Mutating a nanobody against an Actinomycetes HTH lysR-type domain-containing protein

The target is an HTH lysR-type domain-containing protein from Actinomycetes, possibly just one domain of it.

Target sequence: MSLTALRVFRAVAEQGTFTTAAASLGYTQSAVSRQIAAIERVAGAELLERRRDGVRLTAAGRVVMRCAAVVLDEIDATARELSGLPGEAGTVRLG

Starting nanobody (numbered sequentially along the chain): QVQLQESGGGLVQPGGSLRLSCAASGLPFGYWAMGWFRQAPGKEREFVAMISGSGDRTDYADSVKGRFTISRDNGKNTVYLQMDSLKPEDTAVYYCAAFYYVGGRRYAEEDIYSWGQGTQVTVSS

In silico complex, binder last:
Amino acid sequence: MSLTALRVFRAVAEQGTFTTAAASLGYTQSAVSRQIAAIERVAGAELLERRRDGVRLTAAGRVVMRCAAVVLDEIDATARELSGLPGEAGTVRLG
Amino acid sequence: QVQLQESGGGLVQPGGSLRLSCAASGLPFGYWAMGWFRQAPGKEREFVAMISGSGDRTDYADSVKGRFTISRDNGKNTVYLQMDSLKPEDTAVYYCAAFYYVGGRRYAEEDIYSWGQGTQVTVSS
């Protein structure tokens, strides 16, 4: 399970469609679909239910969303701390 | 443990104003949409307002548009509801909520991650 997949999953839920999530992330819709499939494979369950009016979270999706928020917040905090270290001026990438 | 603590409720005359606050703890506040629901006696709990984690999206029930304003301060982990031009029909217990935000406009209780305990707002002459 990758940090990219967690960020994509959160974006799809927040934006409501795969197309709008792809646009917001600068990805193709097929790349978004692959990331969602990957995280659902690891979870062993569907996390999203596709509808005509957009997506909804499944029960498993709500569990993963809660965990994603905690994980991503910790990763963001770590990236900020690393960016404050002497001698490092570039982009910090985790994951 | 997530806790949502509302404050600012009370008794106010029609046409008056109140500001509700909800202090959140135990969650990564900026990653959650926050909002307000209300429940009048004998009625189902209904959506009032929401604000996205970043604060760039807001949504309101039609019955409160133009009168209520939701905002958040992520530095204080607090969400606010400014209620102006209050009417007797706004009388209810107001609940702070943290959402599994999904970009639809229909909220079911299963999409709410956490609820506050509620604060009473009474609009009466």
């Amino acid at each position: 399970m990758s940090l990219t997949a967690l960020r994509v999953f959160r974006a799809v839920a927040e934006q409501g469609t795969f197309t709008t999530a792809a646009a917001s992330l600068g990805y193709t819709q097929s790349a978004v679909s692959r990331q969602i499939a990957a995280i659902e494979r690891v979870a062993g369950a569907e996390l999203l239910e596709r509808r005509r009016d957009g997506v909804r979270l499944t029960a498993a999706g709500r569990v993963v969303m809660r965990c994603a928020a905690v994980v991503l917040d910790e990763i963001d905090a770590t990236a900020r701390e690393l960016s404050g270290l002497p001698g490092e001026a570039g982009t910090v990438r985790l994951g | 443990q997530v806790q949502l603590q509302e404050s600012g409720g009370g008794l106010v005359q029609p046409g008056g104003s109140l500001r509700l606050s909800c202090a959140a703890s135990g969650l990564p506040f900026g990653y959650w949409a926050m909002g307000w629901f209300r429940q009048a006696p004998g009625k189902e709990r209904e959506f009032v307002a929401m604000i996205s984690g970043s604060g760039d999206r807001t949504d309101y029930a039609d019955s409160v548009k133009g009168r209520f304003t939701i905002s958040r301060d992520n530095g204080k982990n607090t969400v606010y509801l400014q209620m102006d031009s209050l009417k007797p029909e706004d009388t209810a217990v107001y609940y702070c909520a943290a959402f599994y935000y999904v970009g639809g406009r229909r909220y079911a209780e299963e999409d709410i991650y956490s609820w506050g305990q509620g604060t009473q707002v009474t609009v009466s002459s």

All structures and changes in binding here were computed, not measured.

Step 1. With Tyr31→Thr and Tyr113→Phe, the nanobody was predicted to bind far less readily than the starting design. Tyr31, in CDR1, had rested against the target's Arg10, Ala69, Leu72, Asp73 and Asp76, hydrogen-bonding to Asp76 and, through the backbone, to Arg10. Tyr113, in CDR3, had lain against the target's Arg66. The variant could not be placed reliably. Threonine probably cannot cover what Tyr31 covered, but the two mutations were not separated.

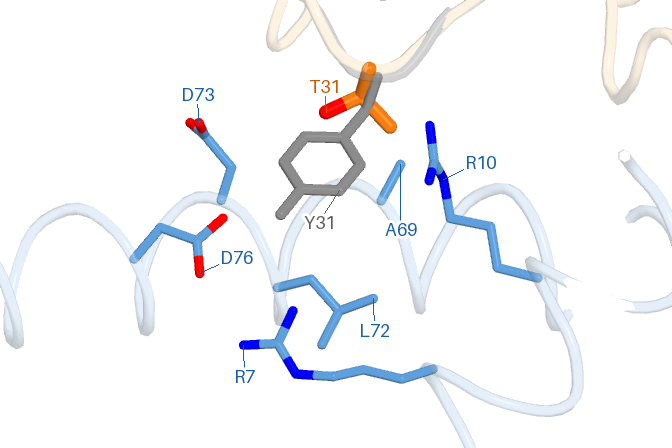
Tyr31→Thr laid onto the earlier pose near target Arg10, Ala69, Asp73 and Asp76, with the old side chain gray, the new one orange and target residues blue. Each close-up shows one of several predicted models, with close polar atoms joined by dashes; only those that persist from model to model count as bonds in the text.

Step 2. Trp32→Gln with Tyr101→Thr is worth a look, because it sharply impaired predicted binding. The CDR1 tryptophan had leaned on the target's Arg66 and Ala69, and the CDR3 tyrosine on its Glu14. No dependable bound structure emerged. Both mutations traded a broad ring for a smaller polar side chain, so lost contact surface is a plausible cause.

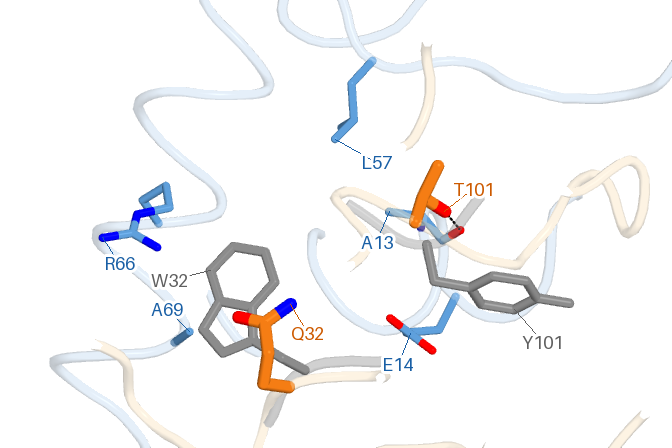
Tyr101→Thr and Trp32→Gln, with target Ala13, Glu14, Arg66 and Ala69.

Step 3. Tyr113→Glu, on its own, was a large predicted regression from the current lead, still the starting design. A carboxylate beside the target's Arg66 sounds attractive, but the ring's contact was given up and no trustworthy complex was found. Evidently, offering an opposite charge was not sufficient in this background.

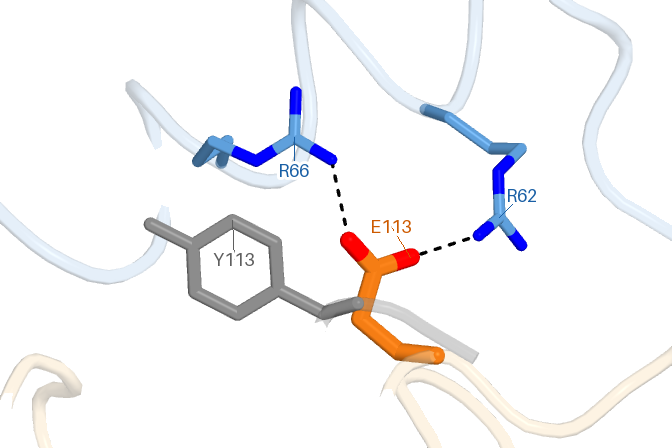
Tyr113→Glu, with target Arg62 and Arg66.

Step 4. The variant carrying Gly103→Arg and Tyr113→Asp was predicted to bind far worse, and its position on the target was uncertain. Gly103, in CDR3, had made a backbone-to-backbone hydrogen bond with the target's Ala13. Glycine allows close approaches and unusual backbone angles, which arginine may have prevented. Removing the ring at 113 could equally account for the result, given step 3.

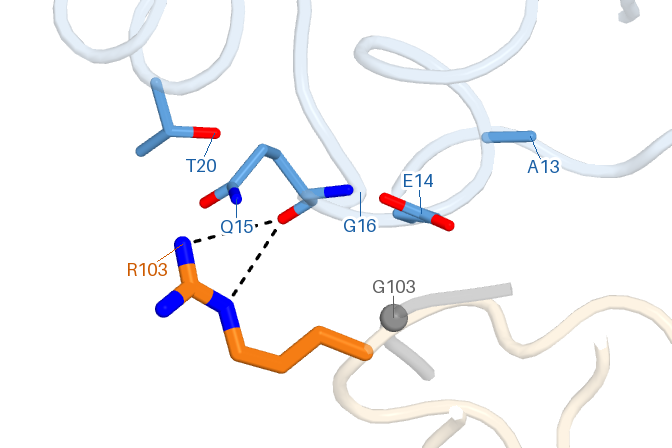
Gly103→Arg, with target Ala13, Glu14, Gln15 and Gly16.

Step 5. Between the current lead and the variant with Tyr101→Leu and Tyr113→Lys, the predictions favored the lead by a wide margin. The tyrosines had met the target's Glu14 and Arg66, respectively, and the variant had no credible docked arrangement. Lysine would bring positive charge toward Arg66, so repulsion is a reasonable suspicion, although the leucine may have contributed.

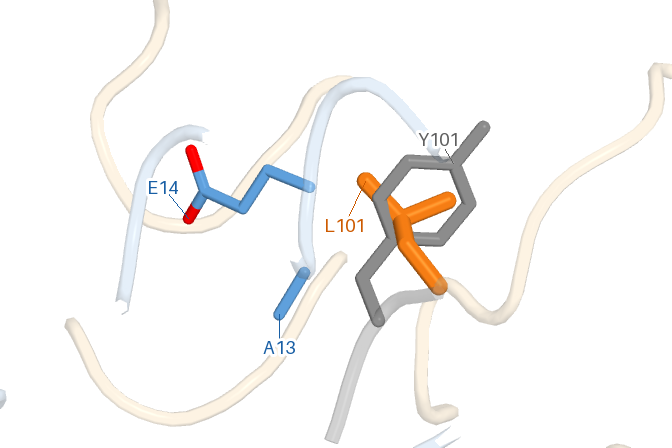
Tyr101→Leu, with target Ala13 and Glu14.

Step 6. With Tyr100→Val, the nanobody was expected to associate far less readily than the current lead. This CDR3 tyrosine had sat against the target's Leu57, Arg62 and Met65, and its replacement alone was enough to leave the complex ill-defined. Valine is hydrophobic but short and branched, so I read this site as needing the reach of a larger side chain.

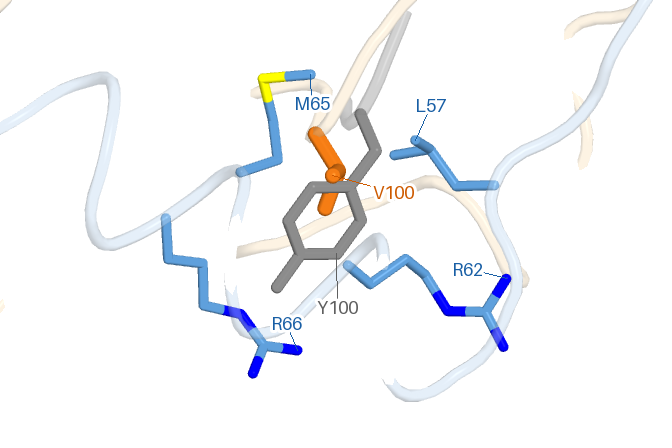
Tyr100→Val, with target Leu57, Arg62, Met65 and Arg66.

Step 7. Tyr31→Ile with Tyr100→Phe deserves a look, because it greatly weakened predicted binding. Again there was no reliable complex to inspect. Phenylalanine kept the ring that had faced the target's Leu57, Arg62 and Met65, whereas isoleucine removed both the ring at 31 and the hydroxyl able to bond to the target's Asp76. Position 31 is the likelier culprit on chemical grounds.

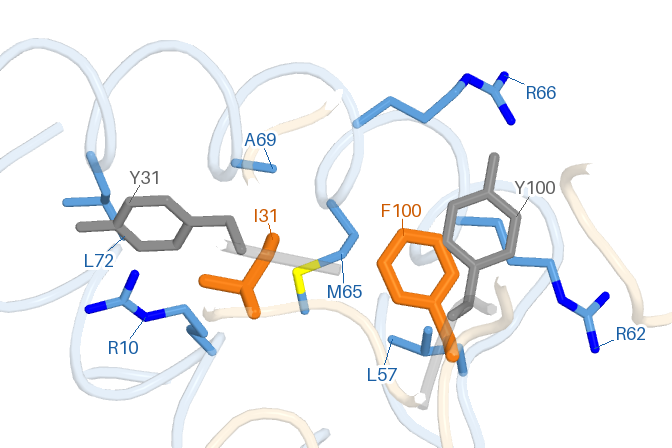
Tyr31→Ile and Tyr100→Phe, with target Arg10, Leu57, Met65, Ala69 and Leu72.

Step 8. Tyr100→Phe with Tyr113→Glu was a large predicted improvement and became the current lead. Phe100 lay against the target's Met65 and Arg66, where tyrosine had met Leu57, Arg62 and Met65. Glu113 formed salt bridges with both Arg62 and Arg66, while the nanobody's Trp32 loosened its contact with Arg66.

Compare step 3, where the same glutamate fared so badly beside Tyr100. Perhaps removing the hydroxyl let the ring shift and freed Arg62 to pair with the acid. Phe100 was never tried alone, so the gain belongs to the pair.

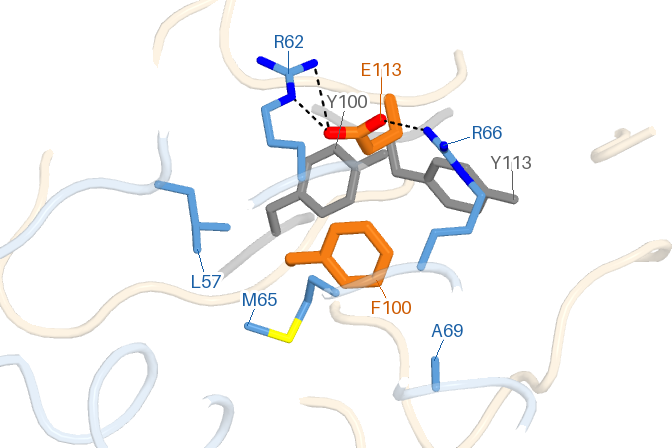
Tyr100→Phe and Tyr113→Glu, with target Leu57, Arg62, Met65 and Arg66.

Step 9. The variant with Trp32→Glu and Tyr101→Leu bound far worse than the current lead in the predictions, with no well-defined placement. Trp32 had by now only grazed the target's Arg66 and Ala69, while Tyr101 still rested on its Glu14. Those modest contacts hardly explain so large a drop. The rings may also have helped to shape their loops.

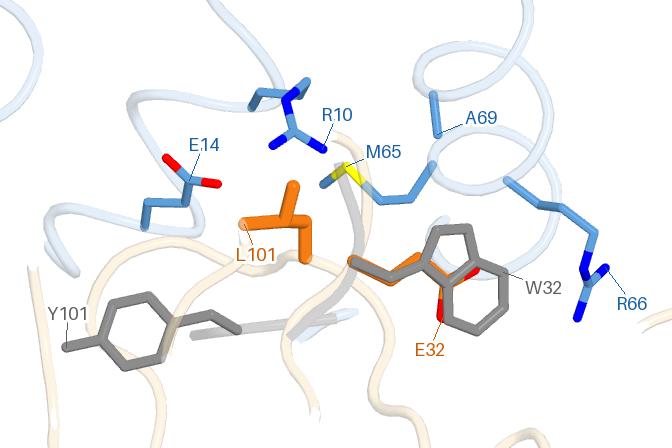
Tyr101→Leu and Trp32→Glu laid onto the earlier pose, with target Glu14, Arg66 and Ala69.

Step 10. Of the current lead and the variant with Tyr31→Arg and Gly103→Lys, the better predicted binder was the lead, by far. Arginine might have paired with the target's Asp73 or Asp76, but it would also have approached Arg10. Gly103 had been bonding to the backbone of the target's Ala13 and Glu14, where lysine may fit poorly. No convincing complex was available to test either idea.

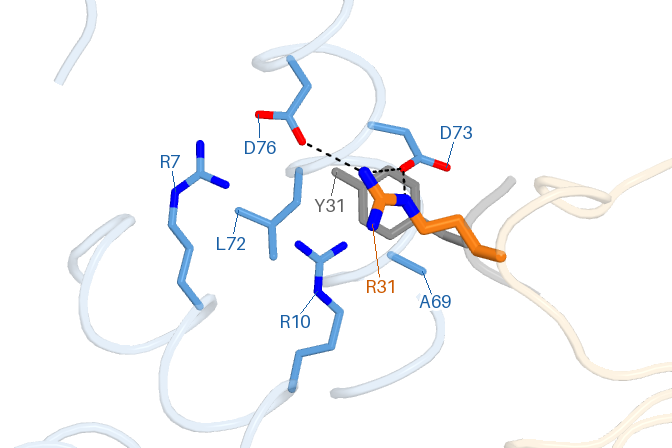
Tyr31→Arg, with target Arg10, Leu72, Asp73 and Asp76.

Step 11. With Tyr31→Pro and Tyr101→Lys, predicted association was much weaker than for the current lead, and the binding mode was unresolved. Proline lacks tyrosine's reach and hydroxyl and constrains the backbone, so it probably disturbed the bonds to the target's Arg10 and Asp76. Any attraction between Lys101 and the target's Glu14 did not rescue the pair.

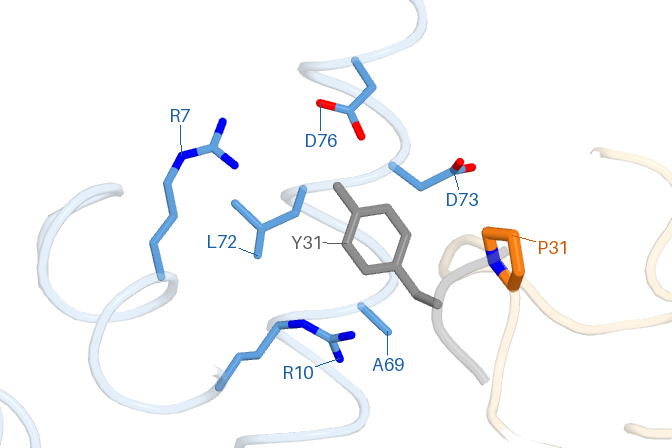
Tyr31→Pro laid onto the earlier pose, with target Arg10, Ala69, Asp73 and Asp76.

Step 12. Gly104→Ser with Arg105→Gln is worth a look, because it left predicted binding about where it was. In CDR3, serine only brushed the target's Asp53, as glycine had. Glutamine removed a positive charge close to the target's Arg56 and made only faint contact there. Relieving that apparent repulsion brought no net gain, so neither mutation was kept.

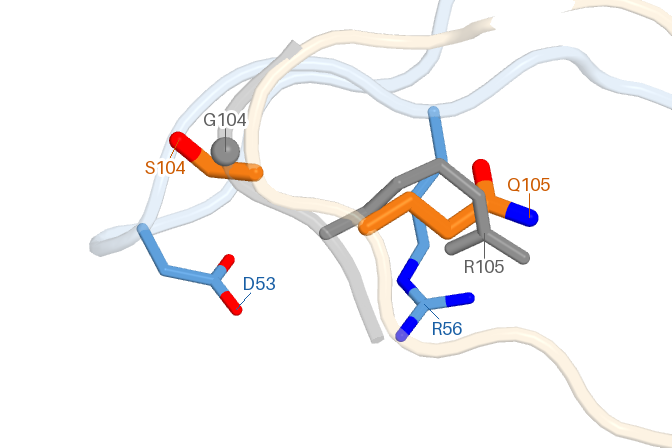
Arg105→Gln and Gly104→Ser, with target Asp53 and Arg56.

Step 13. Trp32→Tyr was a predicted improvement and became the current lead. Tyrosine skimmed the target's Arg66 and Ala69 just as tryptophan had, so the contacts do not explain the gain. A smaller ring may simply sit more comfortably in CDR1 while preserving its aromatic character.

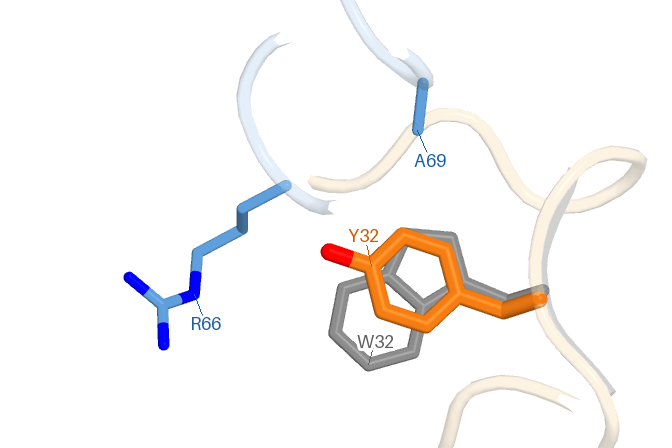
Trp32→Tyr, with target Arg66 and Ala69.

Step 14. The variant with Arg57→Asn and Tyr107→Pro was predicted to bind better, and both mutations were carried forward. In CDR2, Asn57 gave up the arginine's hydrogen bond to the backbone of the target's Glu14. Position 107, in CDR3, had no lasting target contact before or after.

The new interactions appeared at the nanobody's Arg105, which gained a salt bridge with the target's Asp53 and a hydrogen bond to the Val55 backbone, despite also nearing the like-charged Arg51. Proline may have settled CDR3 into a useful shape, but neither mutation was tested alone.

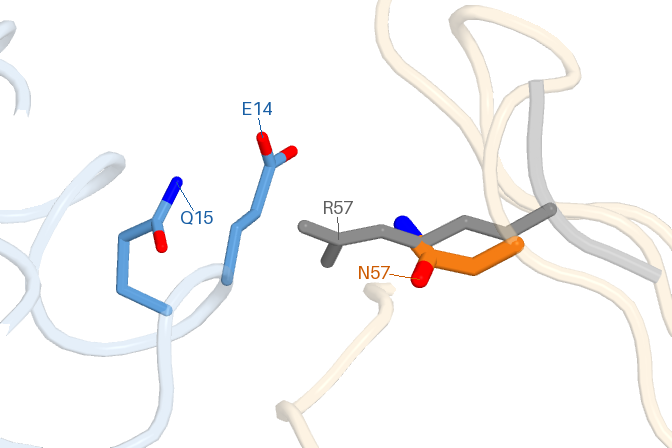
Arg57→Asn, with target Glu14 and Gln15.

Step 15. Between the current lead and the variant with Tyr31→Ile and Tyr32→Ile, the lead was much the stronger predicted binder. Ile31 kept only the contact with the target's Ala69, losing those with Arg10, Leu72, Asp73 and Asp76, hydrogen bonds included. Ile32 no longer reached the target consistently. The losses at 31 suggest that hydrophobicity alone cannot replace a long ring with a polar tip.

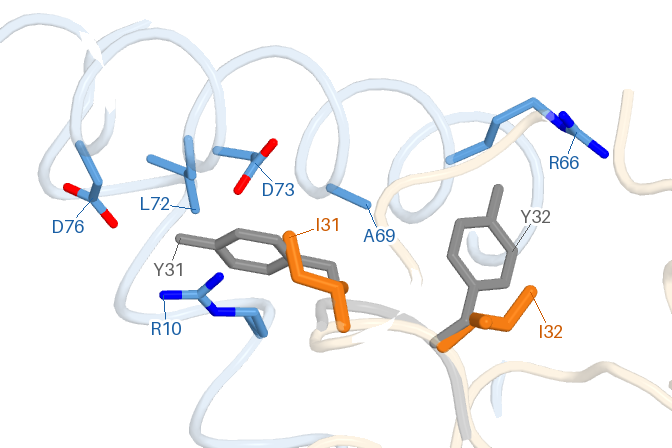
Tyr31→Ile and Tyr32→Ile, with target Arg10, Arg66, Ala69, Asp73 and Asp76.

Step 16. With Pro28→Gly and Asp111→Asn, the nanobody was expected to bind less readily than the current lead. In CDR1, proline had nestled against the target's Ala69, Val70 and Asp73, which glycine scarcely reached. In CDR3, Asp111's salt bridge to the target's Arg62 became a hydrogen bond from neutral asparagine.

The nanobody's Leu27, Phe29 and Tyr32 picked up contacts with Val70, Asp73 and Ala69, respectively, but its Val102 lost Val55 and its Arg105 lost the Asp53 salt bridge. The new CDR1 contacts apparently did not cover the losses.

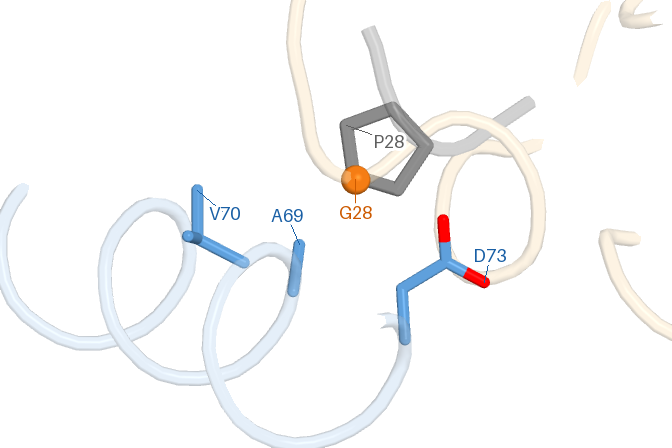
Pro28→Gly, with target Ala69, Val70 and Asp73.

Step 17. Tyr32→Glu with Tyr101→Leu merits a look, because it lowered predicted binding. Glu32 made no persistent contact, even with the target's Arg66 nearby, while Leu101 still lay against Glu14. The nanobody's Phe100 gained contact with the target's Ala69, Val102 with Arg56, and Gly104 with the Glu14 backbone. However, Arg105 lost both its Asp53 salt bridge and its contact with Arg56. As in step 9, these replacements seemed a poor substitute for the two rings.

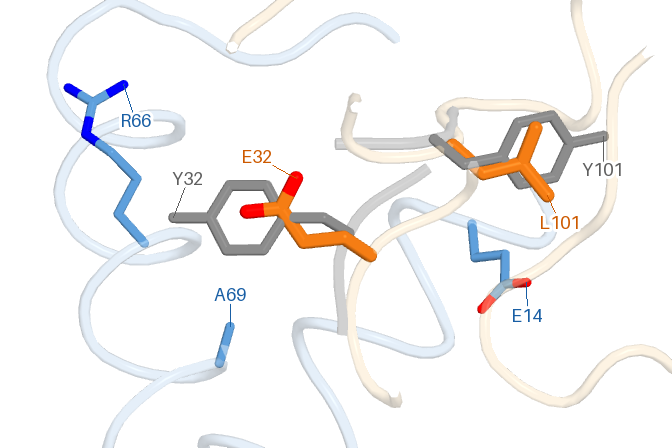
Tyr101→Leu and Tyr32→Glu, with target Glu14, Arg66 and Ala69.

Step 18. Pro28→Tyr with Tyr101→Phe was a large predicted regression from the current lead. Tyr28 kept contact with the target's Val70 and Asp73 and added a hydrogen bond to Glu74, but lost Ala69. Phe101 stayed against Glu14. Such small contact changes do not account for the size of the drop, though losing proline's rigidity or Tyr101's hydroxyl may have mattered.

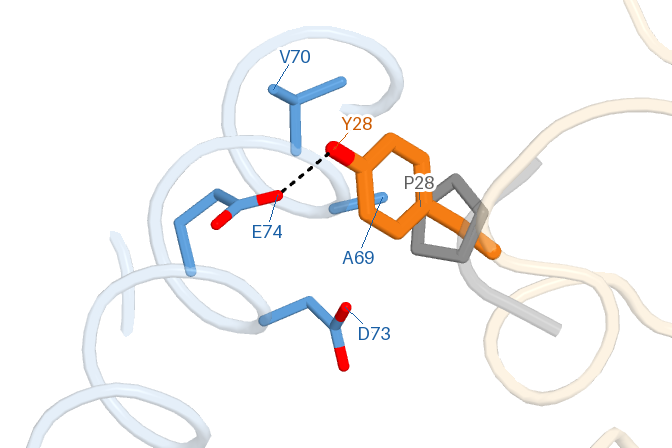
Pro28→Tyr, with target Ala69, Val70, Asp73 and Glu74.

The best design overall came from step 14 and carried Trp32→Tyr, Arg57→Asn, Tyr100→Phe, Tyr107→Pro and Tyr113→Glu. It was predicted to bind far better than the starting nanobody, with a confidently modelled interface.

Final sequence: QVQLQESGGGLVQPGGSLRLSCAASGLPFGYYAMGWFRQAPGKEREFVAMISGSGDNTDYADSVKGRFTISRDNGKNTVYLQMDSLKPEDTAVYYCAAFFYVGGRRPAEEDIESWGQGTQVTVSS

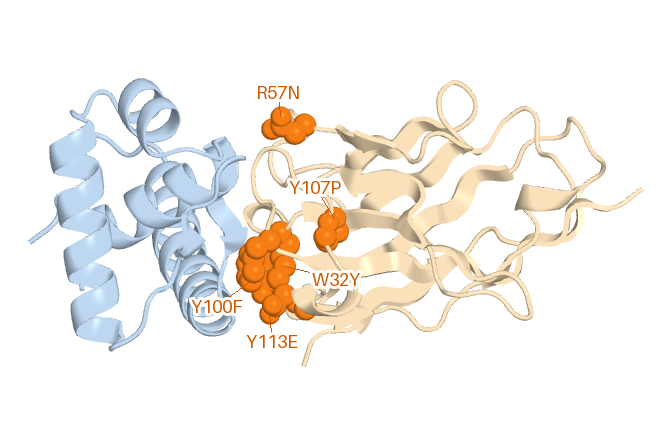
The whole final complex, with the target pale blue, the nanobody pale orange and side chains that differ from the start as orange spheres.

For this target, the predictions favor a CDR1 with compact Pro28 against the helical Ala69, Val70 and Asp73, and with Tyr31 reaching from Arg10 to Asp76. Every variant that replaced either fared worse, though always with a second mutation. At the nanobody's position 32, tyrosine was preferred to tryptophan despite making little contact.

In CDR3, they favor Phe100 against the target's Met65 and Arg66, with acidic Asp111 facing Arg62 and Glu113 bridging Arg62 and Arg66. The rest of the loop placed Tyr101 on the target's Glu14, hydrophobic Val102 on the strand residues Val55 and Leu57, and Gly103 along the backbone of Ala13 and Glu14. The nanobody's Arg105 reached Asp53 once Asn57 and Pro107 were present.

The predictions argue against shrinking the ring at 100 and, less directly, against losing the rings at 31, 32 and 101 or putting a long side chain at 103. They also warn against adding charge without considering its neighbors: Glu113 was favored alongside Phe100 and strongly disfavored alongside Tyr100.